User: What surface does this minibinder cover on its target, a MurR/RpiR family transcriptional regulator from Enterobacterales?

Target: MAYVQRHFSDVTDNITDTLNKMNAQDLEKAIALLCDPEKRLYVIGSASANALAEYFYLLGRYIKKDIVLLDANIGNLPHKLVDSRRGDVLLAISYFRFSSVTTRLVRWFHQHRGDTVVITDREVNPFSHFASVVLLTESRHKGLFNSRSAGFVLIEALVNYMGEVTGKELGDNFQVMESLFEEFNVFNK

Starting binder: MTLEERLAILEDEKFDVGMQIVAVTQADGPLENEIGMTEENKARLRELEGEFKIILKQIQEVEAAMQ

Predicted starting complex, target first:
């Protein structure tokens, strides 16, 4: 029990530190990029960050219809990116010890497409050369694995904020999603 | 040397250092923390991080001068 209580305390500290270091202008810029209804949003995460990318995708699809989830572990990234256009947006999630695939994609996307929002845990990282916005989340933990809990909190905050910004237009996308859940009986009634 | 030319050089240097950071952080294995890194690679990482911060400051100074 004491070990688990210490973990919860460490994670709480990470969440607090993440908020205290957050730049309001960076957050607003990130939301503006992630919400743009005229731009397709690509999302990628590597290793444990893939879970954050998937979580963002599942929640974000209620808010924005043009989100494409990429998988850094699948060799068909070109097939998923071929339809991308100049002006599209990339959300990349990559923590220390940084993904080479994600770094190369952020560079490619910056050079050939559009703006990139990066979520990472180090102020000095290989993405800042190309990224339009870098959002930092604390991931330090004394145990065997670093913690992604602050990252999940940020994902939840971003998607909820995207919902607030989108506001009046949410109804159309929610209606489609609700109809699909009903058709496939996703909630088993 | 123009400010634009100096900025281009600094951006190239920043990219090179960034890729060296990628290489040194993955040199000892794919763990997502420092547990698997050698002391040599941790020291090299600290050195590269210092170089990166200096380049960032220089870029900010050039960009301010271009305003």
């Amino acid at each position: 029990m004491a070990y688990v209580q210490r973990h919860f305390s460490d994670v709480t500290d990470n969440i607090t530190d993440t908020l205290n270091k957050m730049n309001a202008q960076d957050l607003e810029k990130a939301i503006a990029l992630l919400c743009d209804p005229e731009k397709r949003l690509y999302v990628i995460g590597s290793a444990s960050a893939n879970a954050l990318a998937e979580y963002f995708y599942l929640l974000g699809r209620y808010i924005k219809k043009d989100i494409v989830l990429l998988d850094a572990n699948i060799g068909n990234l070109p097939h998923k990116l071929v339809d991308s256009r100049r002006g599209d947006v990339l959300l990349a999630i990559s923590y220390f010890r940084f993904s080479s695939v994600t770094t190369r994609l952020v560079r490619w996307f910056h050079q050939h497409r559009g703006d990139t929002v990066v979520i990472t845990d180090r102020e000095v990282n290989p993405f800042s050369h190309f990224a339009s916005v870098v959002l930092l989340t604390e991931s330090r933990h004394k145990g065997l694995f670093n913690s992604r809990s602050a990252g999940f909190v940020l994902i939840e905050a971003l998607v909820n904020y995207m919902g607030e910004v989108t506001g009046k237009e949410l109804g159309d996308n929610f209606q489609v999603m609700e109809s699909l859940f009903e058709e496939f009986n996703v909630f088993n009634k | 040397m123009t400010l634009e030319e100096r900025l281009a050089i600094l951006e190239d240097e920043k990219f090179d250092v960034g890729m060296q950071i990628v290489a040194v952080t993955q040199a000892d294995g794919p763990l997502e923390n420092e547990i698997g890194m050698t002391e040599e690679n941790k020291a090299r990482l600290r050195e590269l991080e210092g170089e990166f911060k200096i380049i960032l400051k220089q870029i900010q100074e050039v960009e301010a001068a271009m305003q």

Advisor: Mostly loops. The binder's two helices lie across the target's F96 to S100 and R122 to F130, while its connecting loop reaches S48 and L144 to R148. Every structure and binding outcome here is a computational prediction, not a measurement.

User: I'll compare each variant with the parent sequence, the best so far. Binder E11 contacts target H129, E49 forms a salt bridge with target R122, and E49 and K53 touch target V124. If I introduce E11P, E49Y and K53N, does binding go down?

Advisor: Yes, predicted binding drops, and no reliable pose emerges. Proline may distort the first helix and tyrosine cannot keep the salt bridge, but the swaps aren't tested separately.

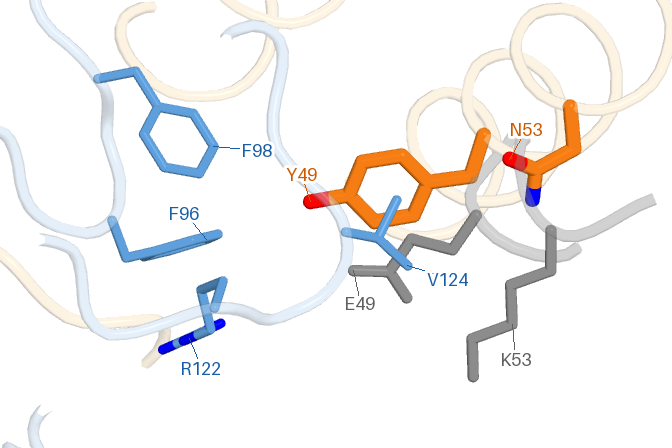
E49Y and K53N near target F96, F98, R122 and V124, with old side chains gray, new ones orange and target residues blue. Here and below, any dashes link polar atoms that lie close in one sampled model; the description keeps to bonds found in a majority of the models.

User: The binder's loop residue M37 rests against target F96. Would M37P be worth keeping?

Advisor: No, modelled binding declines and the placement becomes uncertain. Proline probably restricts the loop and covers the aromatic ring less well.

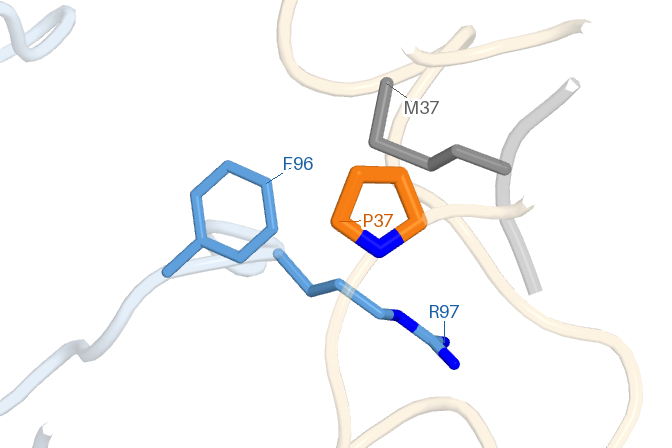
M37P beside target F96 and R97.

User: V22, in the first helix, sits against target S100 and P126. What happens with V22H?

Advisor: Predicted binding gets weaker, with no clear pose. Histidine may be too large and polar for this spot.

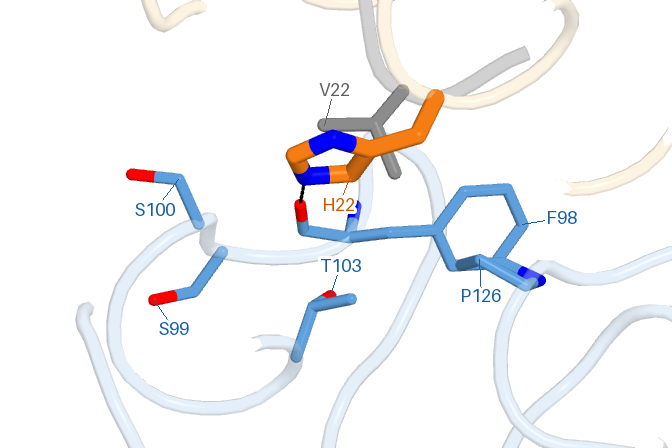
V22H among target F98, S99, S100, T103 and P126.

User: I59, in the second helix, has no steady target contact. Is I59V likely to make the binder stickier?

Advisor: Yes, it is predicted to be stickier and becomes the parent sequence. V59 meets target H129, while binder F15 leaves H129 and E32 leaves target A47. The smaller side chain may let the helices settle differently.

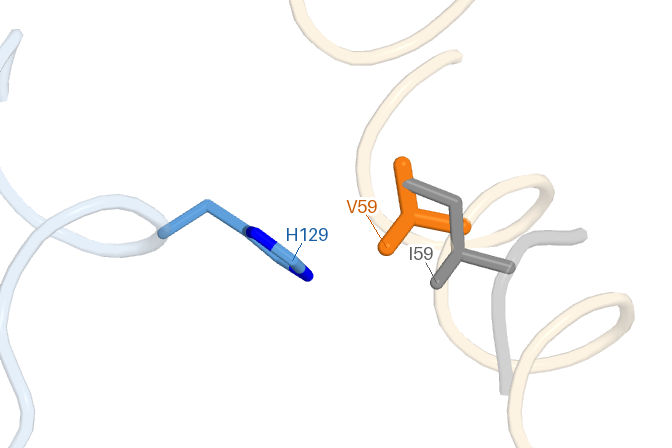
I59V beside target H129.

User: In the first helix, L7 has no steady contact, E11 grazes target H129 and F130, and F15 lies against target R107 and F130. Would a variant with L7Q, E11M and F15M lose grip?

Advisor: Yes, its modelled grip loosens and its position is unresolved. Losing F15's ring could matter, though any of these swaps may contribute.

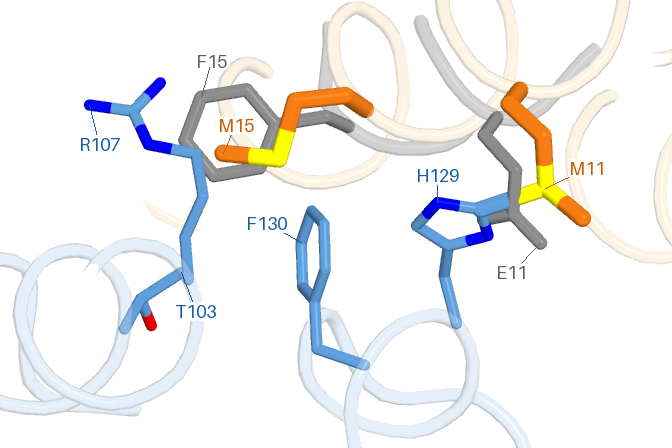
F15M and E11M near target T103, R107, H129 and F130.

User: Besides F15's contacts, binder G18 brushes target P126, and loop residue E32 hydrogen-bonds to target S48 and N146 and pairs with R148. With F15D, G18Y and E32Y, does binding go down?

Advisor: Yes, predicted binding drops sharply, leaving no trustworthy pose. Lost aromatic packing, crowding at position 18 and a broken salt bridge are all plausible causes.

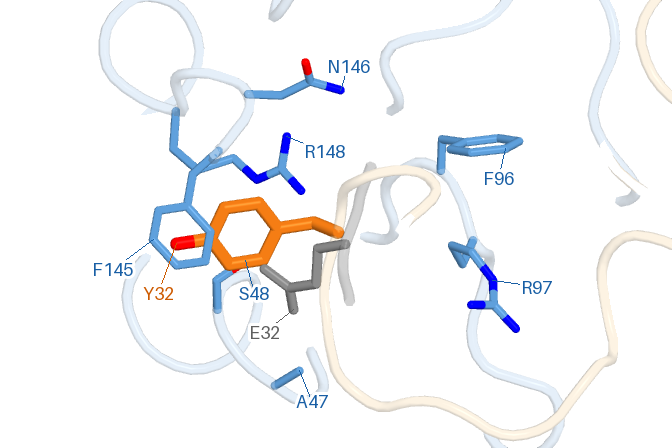
E32Y among target A47, S48, F96, R97, F145, N146 and R148.

User: Would F15L alone, against target R107 and F130, be worth adopting?

Advisor: No, computed binding declines, without a settled pose. Leucine is still hydrophobic, which suggests that a flat ring suits these arginine and phenylalanine neighbors better.

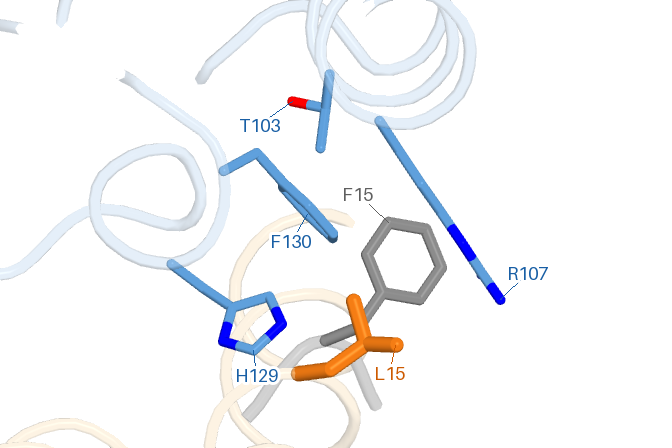
F15L near target T103, R107, H129 and F130.

User: I35, in the binder's loop, touches target L144. What happens if we go with I35R?

Advisor: Predicted binding is roughly unchanged, so the parent sequence stays. Arginine hydrogen-bonds to target N146 and the backbone of H141 and G143, while binder L31 picks up target L144 and F145. These gains may just offset the lost isoleucine packing.

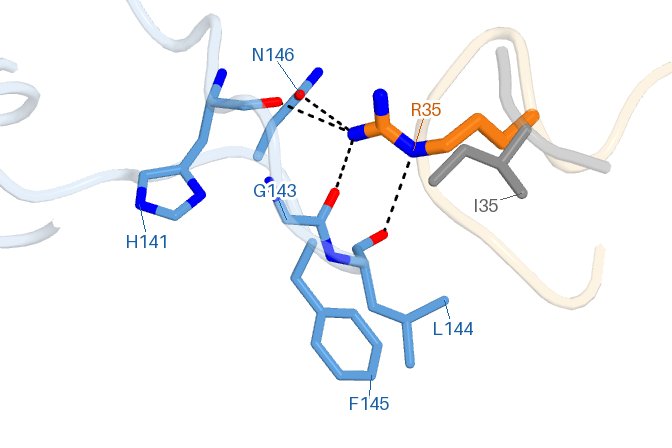
I35R beside target H141, G143, L144, F145 and N146.

User: Q26, late in the first helix, hydrogen-bonds to the backbone of target R97 and F98. Is Q26N likely to be stickier?

Advisor: Yes, far stickier in the prediction, and it is carried forward. N26 keeps the F98 bond and nestles against R97. Elsewhere, binder E11 gains a hydrogen bond to target H110 and K14 one to P126, though T25 and F52 each lose a contact. The shorter amide may seat the whole helix better.

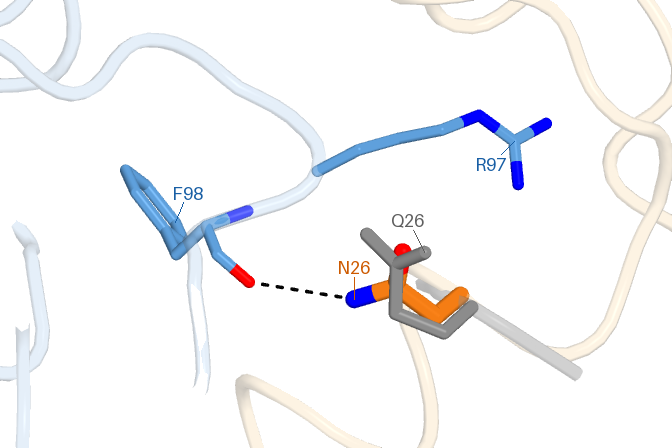
Q26N beside target R97 and F98.

User: Next door, T25 touches target F96, and its backbone bonds to R97. Would T25Q lose grip?

Advisor: Yes, its predicted grip loosens greatly, with no dependable pose. Glutamine is probably too long to fit where compact threonine does.

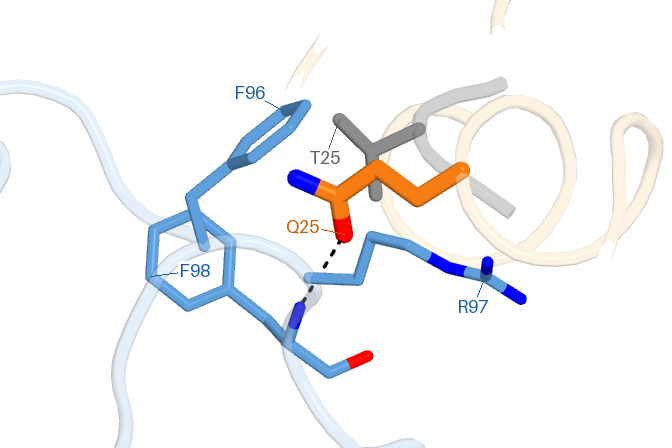
T25Q near target F96, R97 and F98.

User: E63, in the second helix, hydrogen-bonds to target H129. If I introduce E63L, does binding go down?

Advisor: Yes, modelled binding falls steeply and the pose is uncertain. Leucine cannot make that bond, which may be part of the reason.

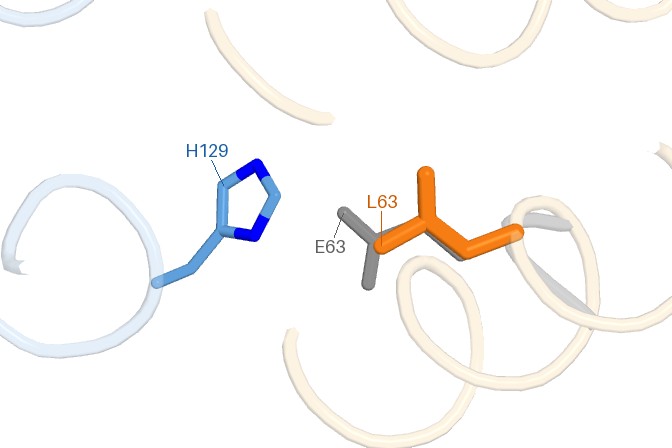
E63L near target H129, with the variant laid onto the earlier design's pose.

User: M19, in the first helix, lies across target S100, T103 and R104. Would M19Q be worth keeping?

Advisor: No, predicted binding declines severely, and no convincing placement appears. Glutamine has similar length, so the patch seems to need methionine's nonpolar character.

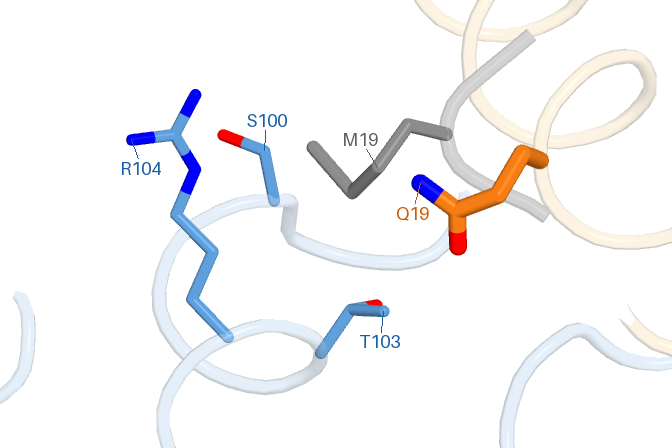
M19Q beside target S100, T103 and R104.

User: Loop residue N33 hydrogen-bonds to the backbone of target L144. What happens with N33K?

Advisor: Very little in the prediction, so it isn't adopted here. Lysine bonds to the backbone of target H141 and G143 and lies along F145 and N146, apparently an even trade.

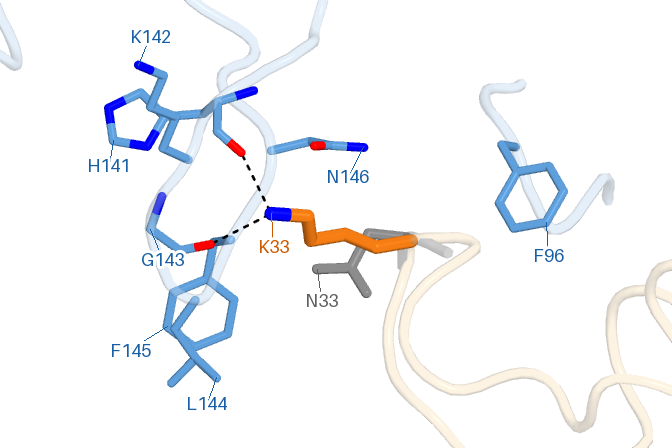
N33K near target F96 and the loop from H141 to N146.

User: Binder K14 touches target H129 and F130 and bonds to the backbone of P126 and S128, while M37 rests on target F96. Is combining K14L, N33K and M37L likely to be stickier?

Advisor: Yes, much stickier by prediction, making this the parent sequence. L14 keeps H129 and F130 without the hydrogen bonds, L37 keeps F96, and K33 repeats its contacts. Binder F15 and V22 also reach target T103. Since N33K alone changes little, the leucines may help by fitting the aromatic rings better, but neither is tested alone.

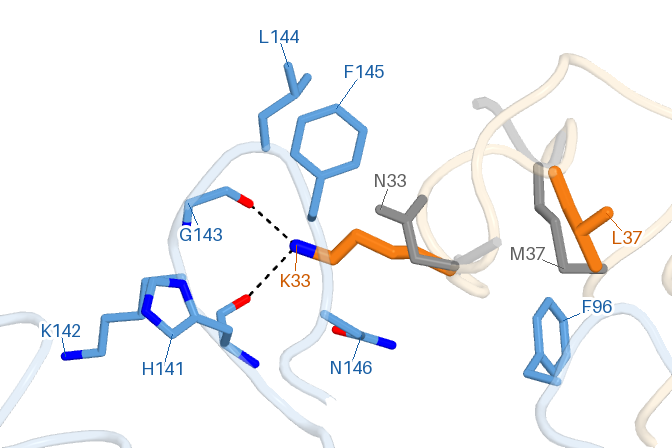
N33K and M37L near target F96 and the loop from H141 to N146.

User: Binder E63 now only skims target H129. Would E63M lose grip?

Advisor: No, its computed grip stays about the same, and the parent sequence stands. Methionine settles against H129. Its flexibility or the changed parent might explain the contrast with leucine, but the contacts don't settle it.

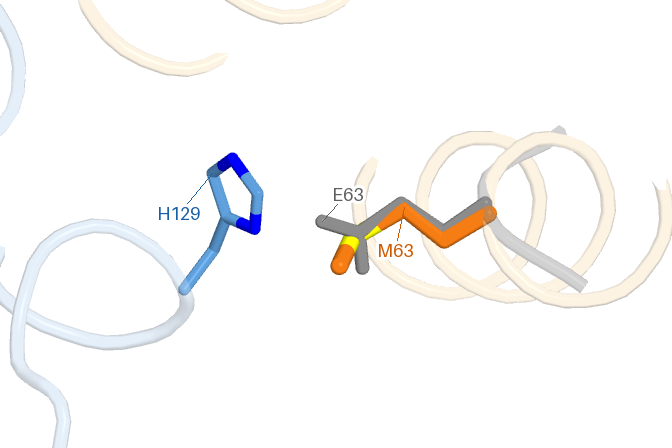
E63M beside target H129.

User: Binder L14 touches target H129 and F130, P30's backbone bonds to target R97, and F52, in the second helix, covers target V124, N125, P126 and S128. With L14I, P30A and F52L, does binding go down?

Advisor: Yes, predicted binding drops. I14 and A30 keep their contacts, but L52 only grazes V124 and N125, and binder F15 and V22 lose target T103. The smaller side chain at 52 is a likely contributor, though it isn't isolated.

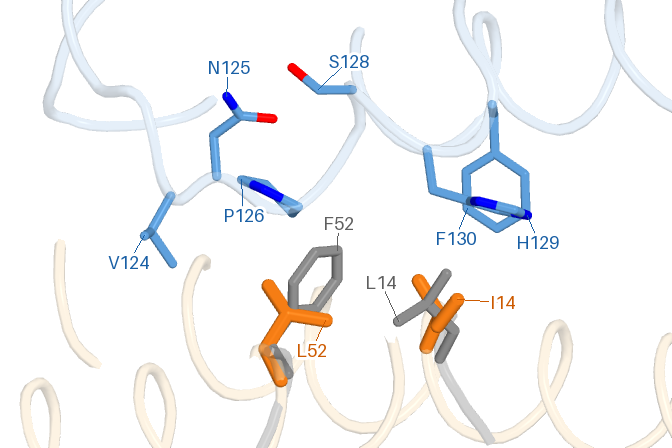
F52L and L14I near target V124, N125, P126, S128, H129 and F130.

User: Which design comes out best overall?

Advisor: The one carrying K14L, Q26N, N33K, M37L and I59V. It is predicted to bind far better than the start, with a confidently modelled interface.

Final binder: MTLEERLAILEDELFDVGMQIVAVTNADGPLEKEIGLTEENKARLRELEGEFKIILKQVQEVEAAMQ

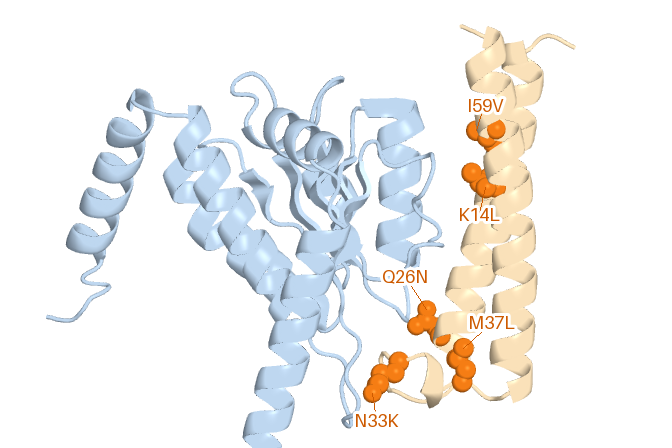
The final complex, with the target pale blue, the binder pale orange and side chains that differ from the start as orange spheres.

User: What does this target want from a binder?

Advisor: The predictions favor a first helix with aromatic F15 against target R107 and F130, nonpolar M19 over T103 and R104, and compact V22, T25 and N26 along the target's F96 to S100. Valine is preferred to isoleucine at binder position 59, beside target H129.

With less direct evidence, they favor leucines at binder positions 14 and 37 against target aromatics, F52 over the target's V124 to S128, and acidic E32, E34 and E49 facing target R148 and R122. Binder positions 33 and 35 each tolerate a long, positive side chain reaching the target's backbone.

The swaps they disfavor are longer or bulkier polar residues at 22, 25 and 26, glutamine at 19, leucine at 15 or 63, and proline at 37.